User: The target is the PO24 protein from Nephila pilipes.

Target sequence: MVLTKKSGEVFVIDFTVAFEDRLTSFANARQGKIDKYLPIVEHLRREGKVAHVDAIVVGSLGSWDPSNDAALAQMGVSKKYAKLMRKLICLDTIRWSRDIYIQHLTDKKQY

Starting minibinder sequence: QRIELVLDAAESPEERAEQFRALEEVFERLRRGRRRGRLSLAQRIALMLAFGALPGLKDSDIDVVRAYFERN

Model: Every structure and binding effect discussed here is computed, not measured.

User: Is the predicted effect of the binder mutations A9Q+A53K on affinity positive, negative, or null?

Model: Negative, so the starting design stays. Binder A53, on helix 2, only brushes target L3, K5, M75 and V77. Lysine there hydrogen-bonds to the M75 backbone but brings a positive charge close to K5, which may repel it. Binder Q9 keeps little of alanine's contact with target K6, and binder L7 stops packing against target L3.

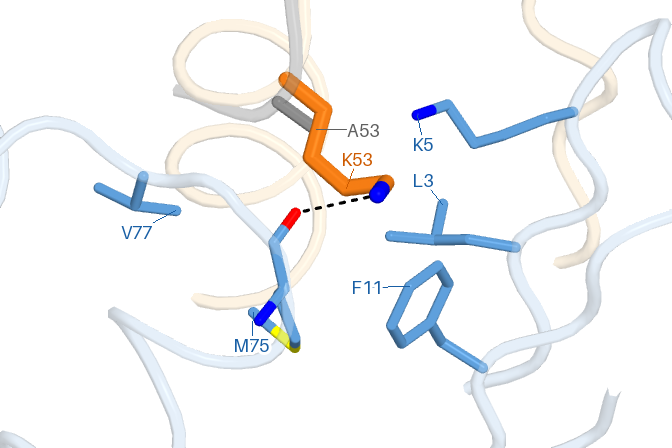
A53K near target L3, K5, M75 and V77, with the old side chain gray, the new one orange and target residues blue. In every panel, a dashed line is a polar contact in that particular model; the text counts only contacts that most of the models share.

User: Is predicted binding better after F51Y+L57F, or not?

Model: Better, yes, and this becomes the best design so far. Binder position 51 still only grazes target Y81, while loop position 57 rests against it before and after. Phenylalanine may suit that aromatic ring better than leucine, though the mutations are not separated here. Binder R2 also gains contact with target V2, while binder D59 loses its salt bridge to target K80.

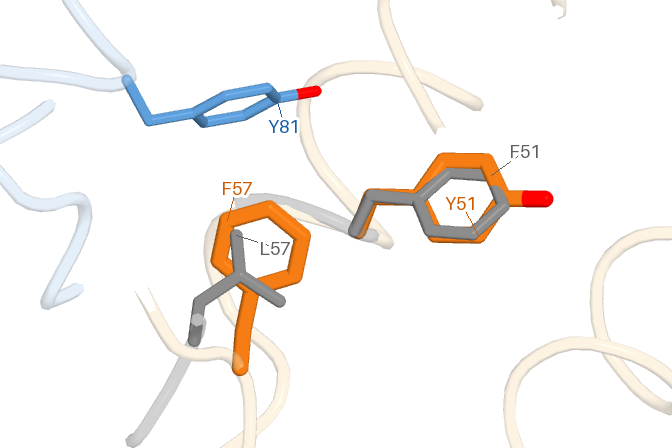
F51Y+L57F beside target Y81.

User: Is the A53S+F57L variant predicted to be a weaker or stronger partner for the target?

Model: Weaker, it appears, so it is dropped. Binder S53 makes a backbone hydrogen bond to target K5, binder Y51 settles against target Y81, and the salt bridge to target K80 returns. These gains don't explain the decline. Giving up the aromatic ring beside target Y81 may be the cost, although serine could also contribute.

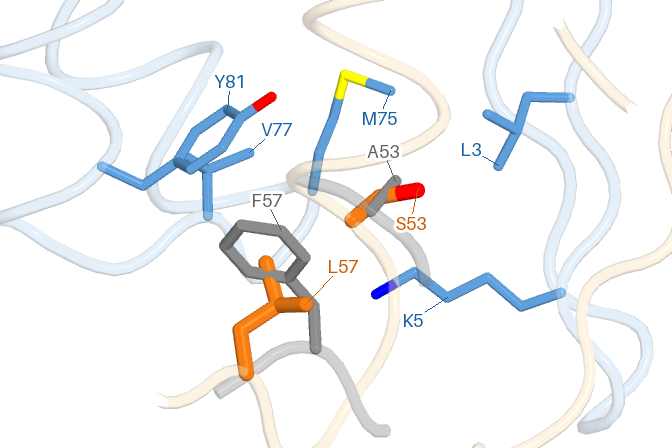
A53S+F57L with target L3, K5, M75, V77 and Y81.

User: Say D8R+L49E+G52A+A53S goes into the binder. Gain, loss, or no real change in predicted binding?

Model: A large loss, and the variant cannot be placed reliably on the target. In the best design so far, binder L49 sits among target M1, I56, M75 and M85, while the other mutated positions make only glancing contact. Burying glutamate's charge in that hydrophobic pocket is a likely problem.

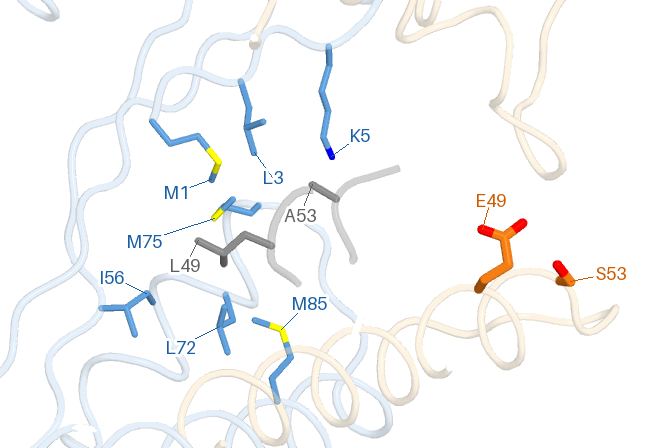
L49E+A53S overlaid on the earlier design's pose, with target M1, K5, I56, M75 and M85.

User: Is the computed effect of L5R+R66F on affinity positive, negative, or null?

Model: Strongly negative. Binder L5 pairs its backbone with target V2 and T4 and lays its side chain against target L3. Arginine keeps only a faint touch on T4, and binder L7 loses its backbone bond to T4 too. Binder F66 keeps arginine's contact with target L84 and adds L88, but the disrupted strand pairing probably matters more.

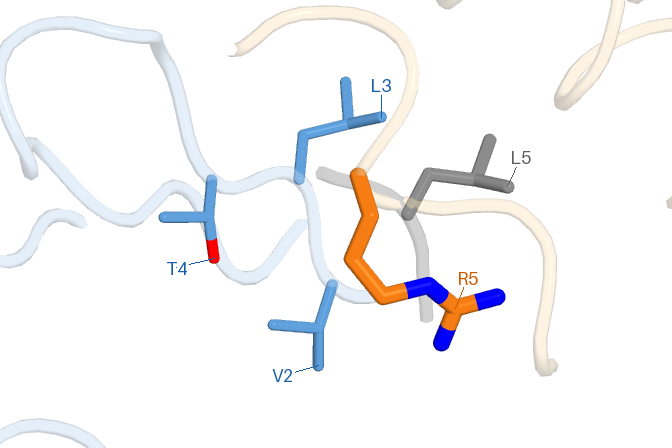
L5R beside target V2, L3 and T4.

User: Is binding expected to be better after L41P+V65F, or not?

Model: No, it is expected to be worse. Binder L41 covers target F15, D92, T93 and W96, whereas proline reaches only W96 and may also strain helix 2. Binder position 65 meets target Y81 with either side chain, and binder R2 loses target V2. The uncovered patch is a plausible cause.

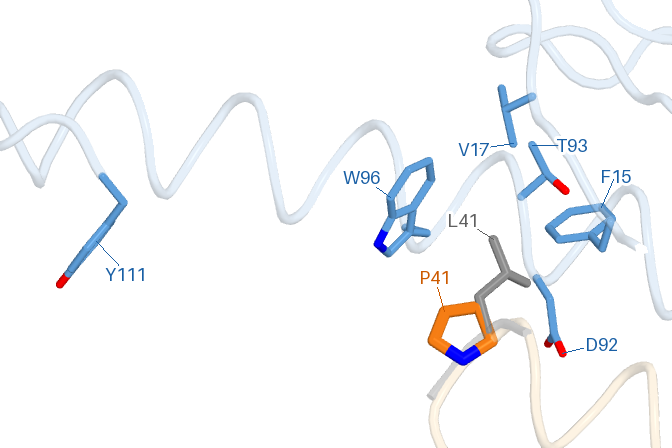
L41P with target F15, D92, T93 and W96.

User: Does L5A+Y51F make a weaker or stronger partner in the predictions?

Model: Weaker, it appears. Binder A5 keeps the backbone bond to target T4 but loses the one to V2, along with leucine's packing against target L3. Binder R2 also leaves V2, while binder position 51 skims target Y81 either way. This suggests that a larger hydrophobic side chain helps hold the strands together.

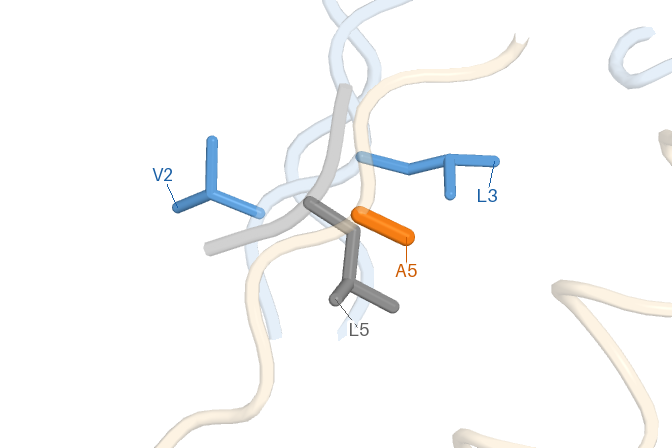
L5A beside target V2 and L3.

User: Suppose the binder carries L7F+R44A+I45L+L49G. Gain, loss, or no real change in modelled binding?

Model: A large loss, with the binder shifting on the target. Binder G49 has no side chain to fill leucine's pocket, A44 trades the salt bridge with target D92 for contact with W96, and binder F7 loses target L3 and the backbone bond to K6. Binder L45 keeps target F15 and I89 and adds V58. New contacts, including a salt bridge from binder R38 to target D99, apparently cannot compensate.

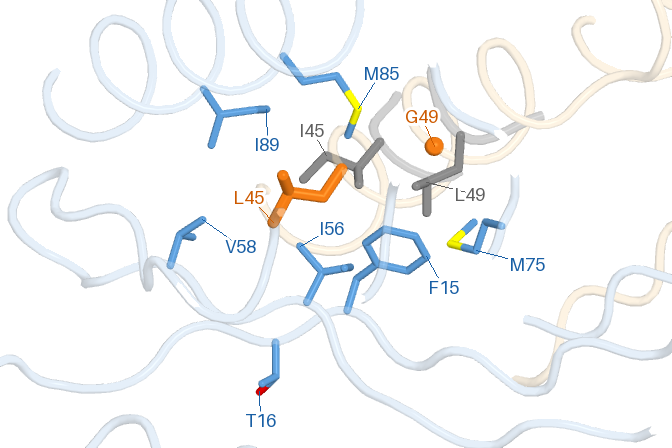
I45L+L49G among target F15, I56, V58, M75, M85 and I89.

User: Is the predicted effect of I3K+D59N on affinity positive, negative, or null?

Model: Negative. Binder K3 keeps the backbone bond to target V2 and adds contact with target M1. Binder N59 stays against target K80 but loses aspartate's hydrogen bond to target S78. Removing that bond, and a negative charge beside a lysine, may account for the decline.

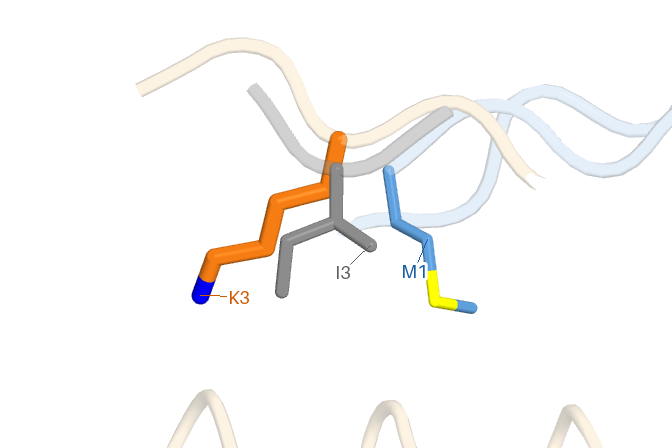
I3K beside target M1.

User: Is computed binding better after E4D+L7E+R44Q+L49I, or not?

Model: No, it is far worse, and no trustworthy bound arrangement emerges. Beforehand, binder E4 lies against target V2, binder L7 against target L3, and binder L49 in the hydrophobic pocket. L7E puts a charge at a nonpolar contact, and R44Q removes the charge that pairs with target D92. Either could hurt, but this step cannot single out any mutation.

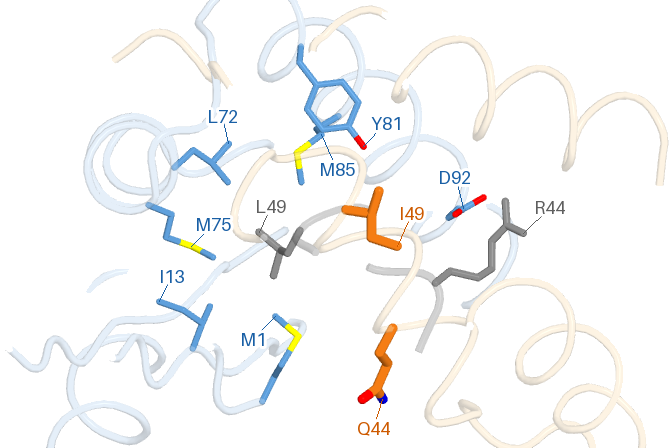
R44Q+L49I overlaid on the earlier design's pose, with target M1, I13, M75, M85 and D92.

User: Is R36Q+L41I+I45Y+L49W expected to give a weaker or stronger partner?

Model: Much weaker, it appears. Binder Q36 removes a like charge near target K109, binder Y45 adds hydrogen bonds to target I89 and T93, and binder W49 reaches target L3, I13 and F15 while losing I56 and M85. Binder I41 retains only target W96, and binder L5 and M48 lose their packing against target L3 and M85, respectively. The bulky rings may crowd their neighbors out of place.

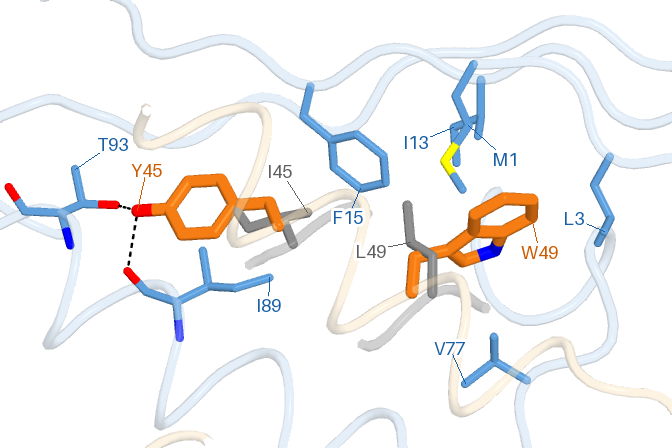
I45Y+L49W with target M1, L3, I13, F15, I89 and T93.

User: Say A53L+I62W is built in. Gain, loss, or no real change in predicted binding?

Model: A large loss. Binder L53 presses against target M75, G76 and V77, and binder W62 adds target L84 to K80 and Y81. Binder D59 regains its salt bridge, but binder R2, V65 and R66 lose target V2, Y81 and L84, respectively. The added bulk may prop the surfaces apart.

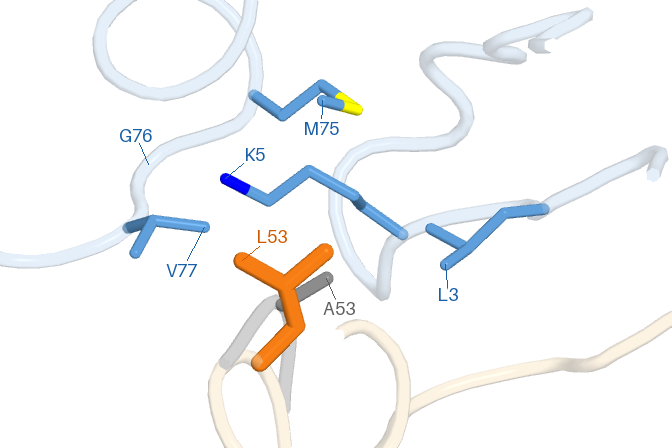
A53L near target L3, K5, M75, G76 and V77.

User: Is the modelled effect of G52A+A53S on affinity positive, negative, or null?

Model: Negative. Binder A52 and S53 turn light touches into packing against target Y81 and L3, respectively, and binder A9 meets target K6. However, binder L7 loses its backbone bonds to target T4 and K6, and binder R2 loses target V2. Even small additions here may displace the strand. The loss is milder than with D8R+L49E included, so that pair seems to have done further harm earlier.

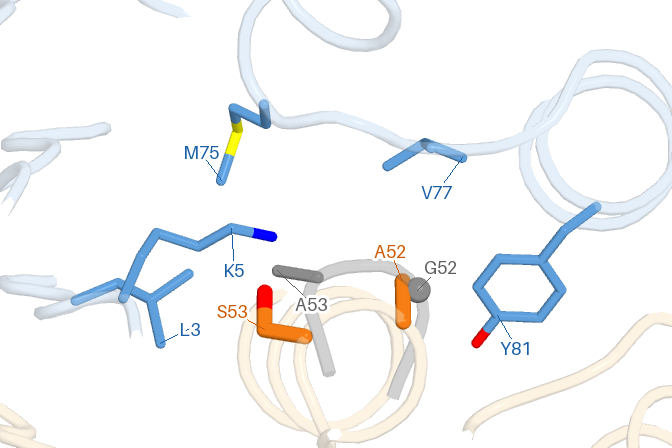
G52A+A53S with target L3, K5, M75, V77 and Y81.

User: Is predicted binding better after L30A+L49I, or not?

Model: Better, yes, making this the best design so far. Binder I49 keeps target M1 and M75 and exchanges I56 and M85 for I13. Isoleucine preserves leucine's size and hydrophobicity, and its different branching may fit better. Binder position 30 has no lasting target contact either way but could contribute indirectly. L49I also appeared in a step that fared badly, so a combined loss need not condemn each mutation.

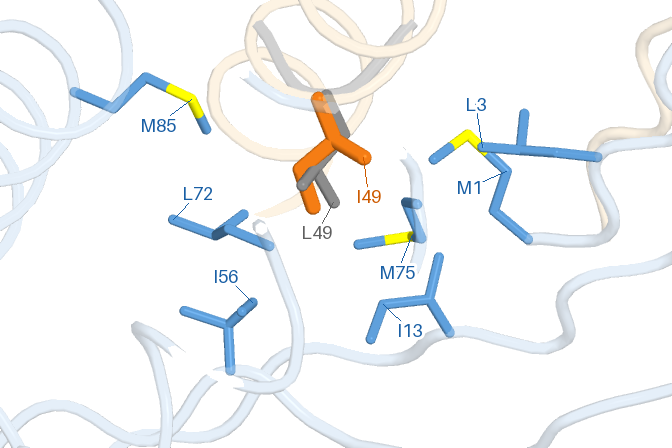
L49I among target M1, I13, I56, M75 and M85.

User: Is the I3Y+A53D variant a weaker or stronger partner, as computed?

Model: Much weaker, it appears. Binder D53 replaces alanine's backbone hydrogen bond to target K5 with a salt bridge and contacts target L3, while binder Y3 leans on target M1. But binder positions 3 and 5 lose their backbone bonds to target V2, and binder E4 and L5 lose their packing. A favorable charge pair probably cannot repay a frayed strand.

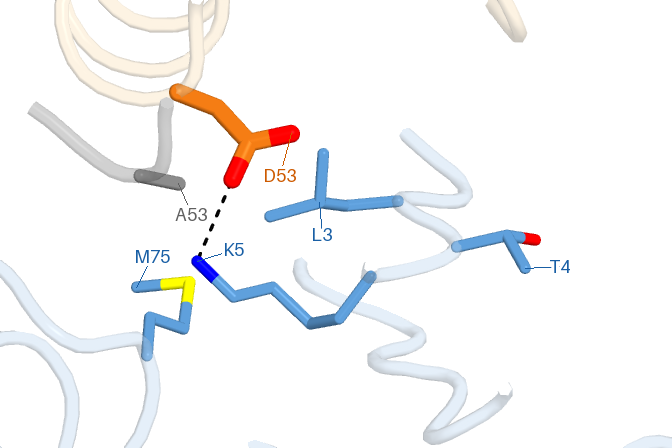
A53D near target L3, T4, K5 and M75.

User: Suppose the binder takes E24I+E28A+R36D+M48L. Gain, loss, or no real change in expected binding?

Model: Gain, and these mutations are kept. Binder L48 preserves methionine's backbone hydrogen bond to target Y81 and its packing against M85, L88 and I89, with a less flexible side chain. Binder positions 24, 28 and 36 make no stable target contact before or after. Binder F27, I49 and Y51 pick up target M1, I56 and Y81, respectively, although binder R44 loses its packing against target D92, and binder D59 its bond to target S78 and packing against K80. Better hydrophobic seating may explain the gain, but no single mutation can take credit.

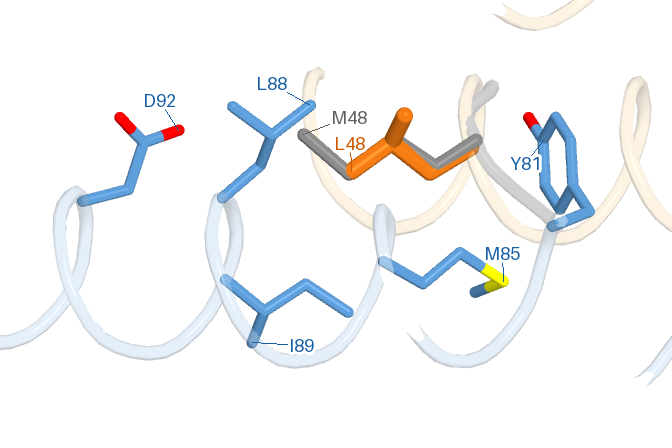
M48L with target Y81, M85, L88 and I89.

User: Which design is best overall?

Model: The one carrying E24I+E28A+L30A+R36D+M48L+L49I+F51Y+L57F. It is predicted to bind far better than the start, with a confidently modelled interface.

Its sequence: QRIELVLDAAESPEERAEQFRALIEVFARARRGRRDGRLSLAQRIALLIAYGALPGFKDSDIDVVRAYFERN

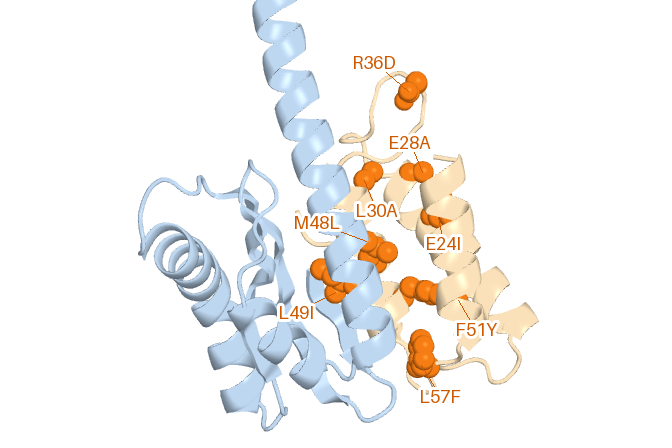
The whole final complex, with the target pale blue, the binder pale orange and side chains that differ from the start as orange spheres.

User: What does this target want from a binder?

Model: The predictions favor backbone pairing of binder positions 3, 5 and 7 with target V2, T4 and K6, with leucines at 5 and 7 against target L3. On binder helix 2, they favor medium-sized hydrophobic side chains: L41 against target F15 and W96, I45 against target F15 and I89, L48 against target M85, L88 and I89, and I49 in the pocket around target M1, I13 and M75. Binder Y51 and F57 supply aromatic rings around target Y81, supported by binder I62 and V65. Binder R44 and D59 offer opposite charges to target D92 and K80.

Because mutations came in groups, these preferences are inferences. They favor keeping binder G52 and A53 small, and avoiding charge, glycine or a bulky ring at 49, proline or isoleucine at 41, and new contacts that come at the expense of strand pairing.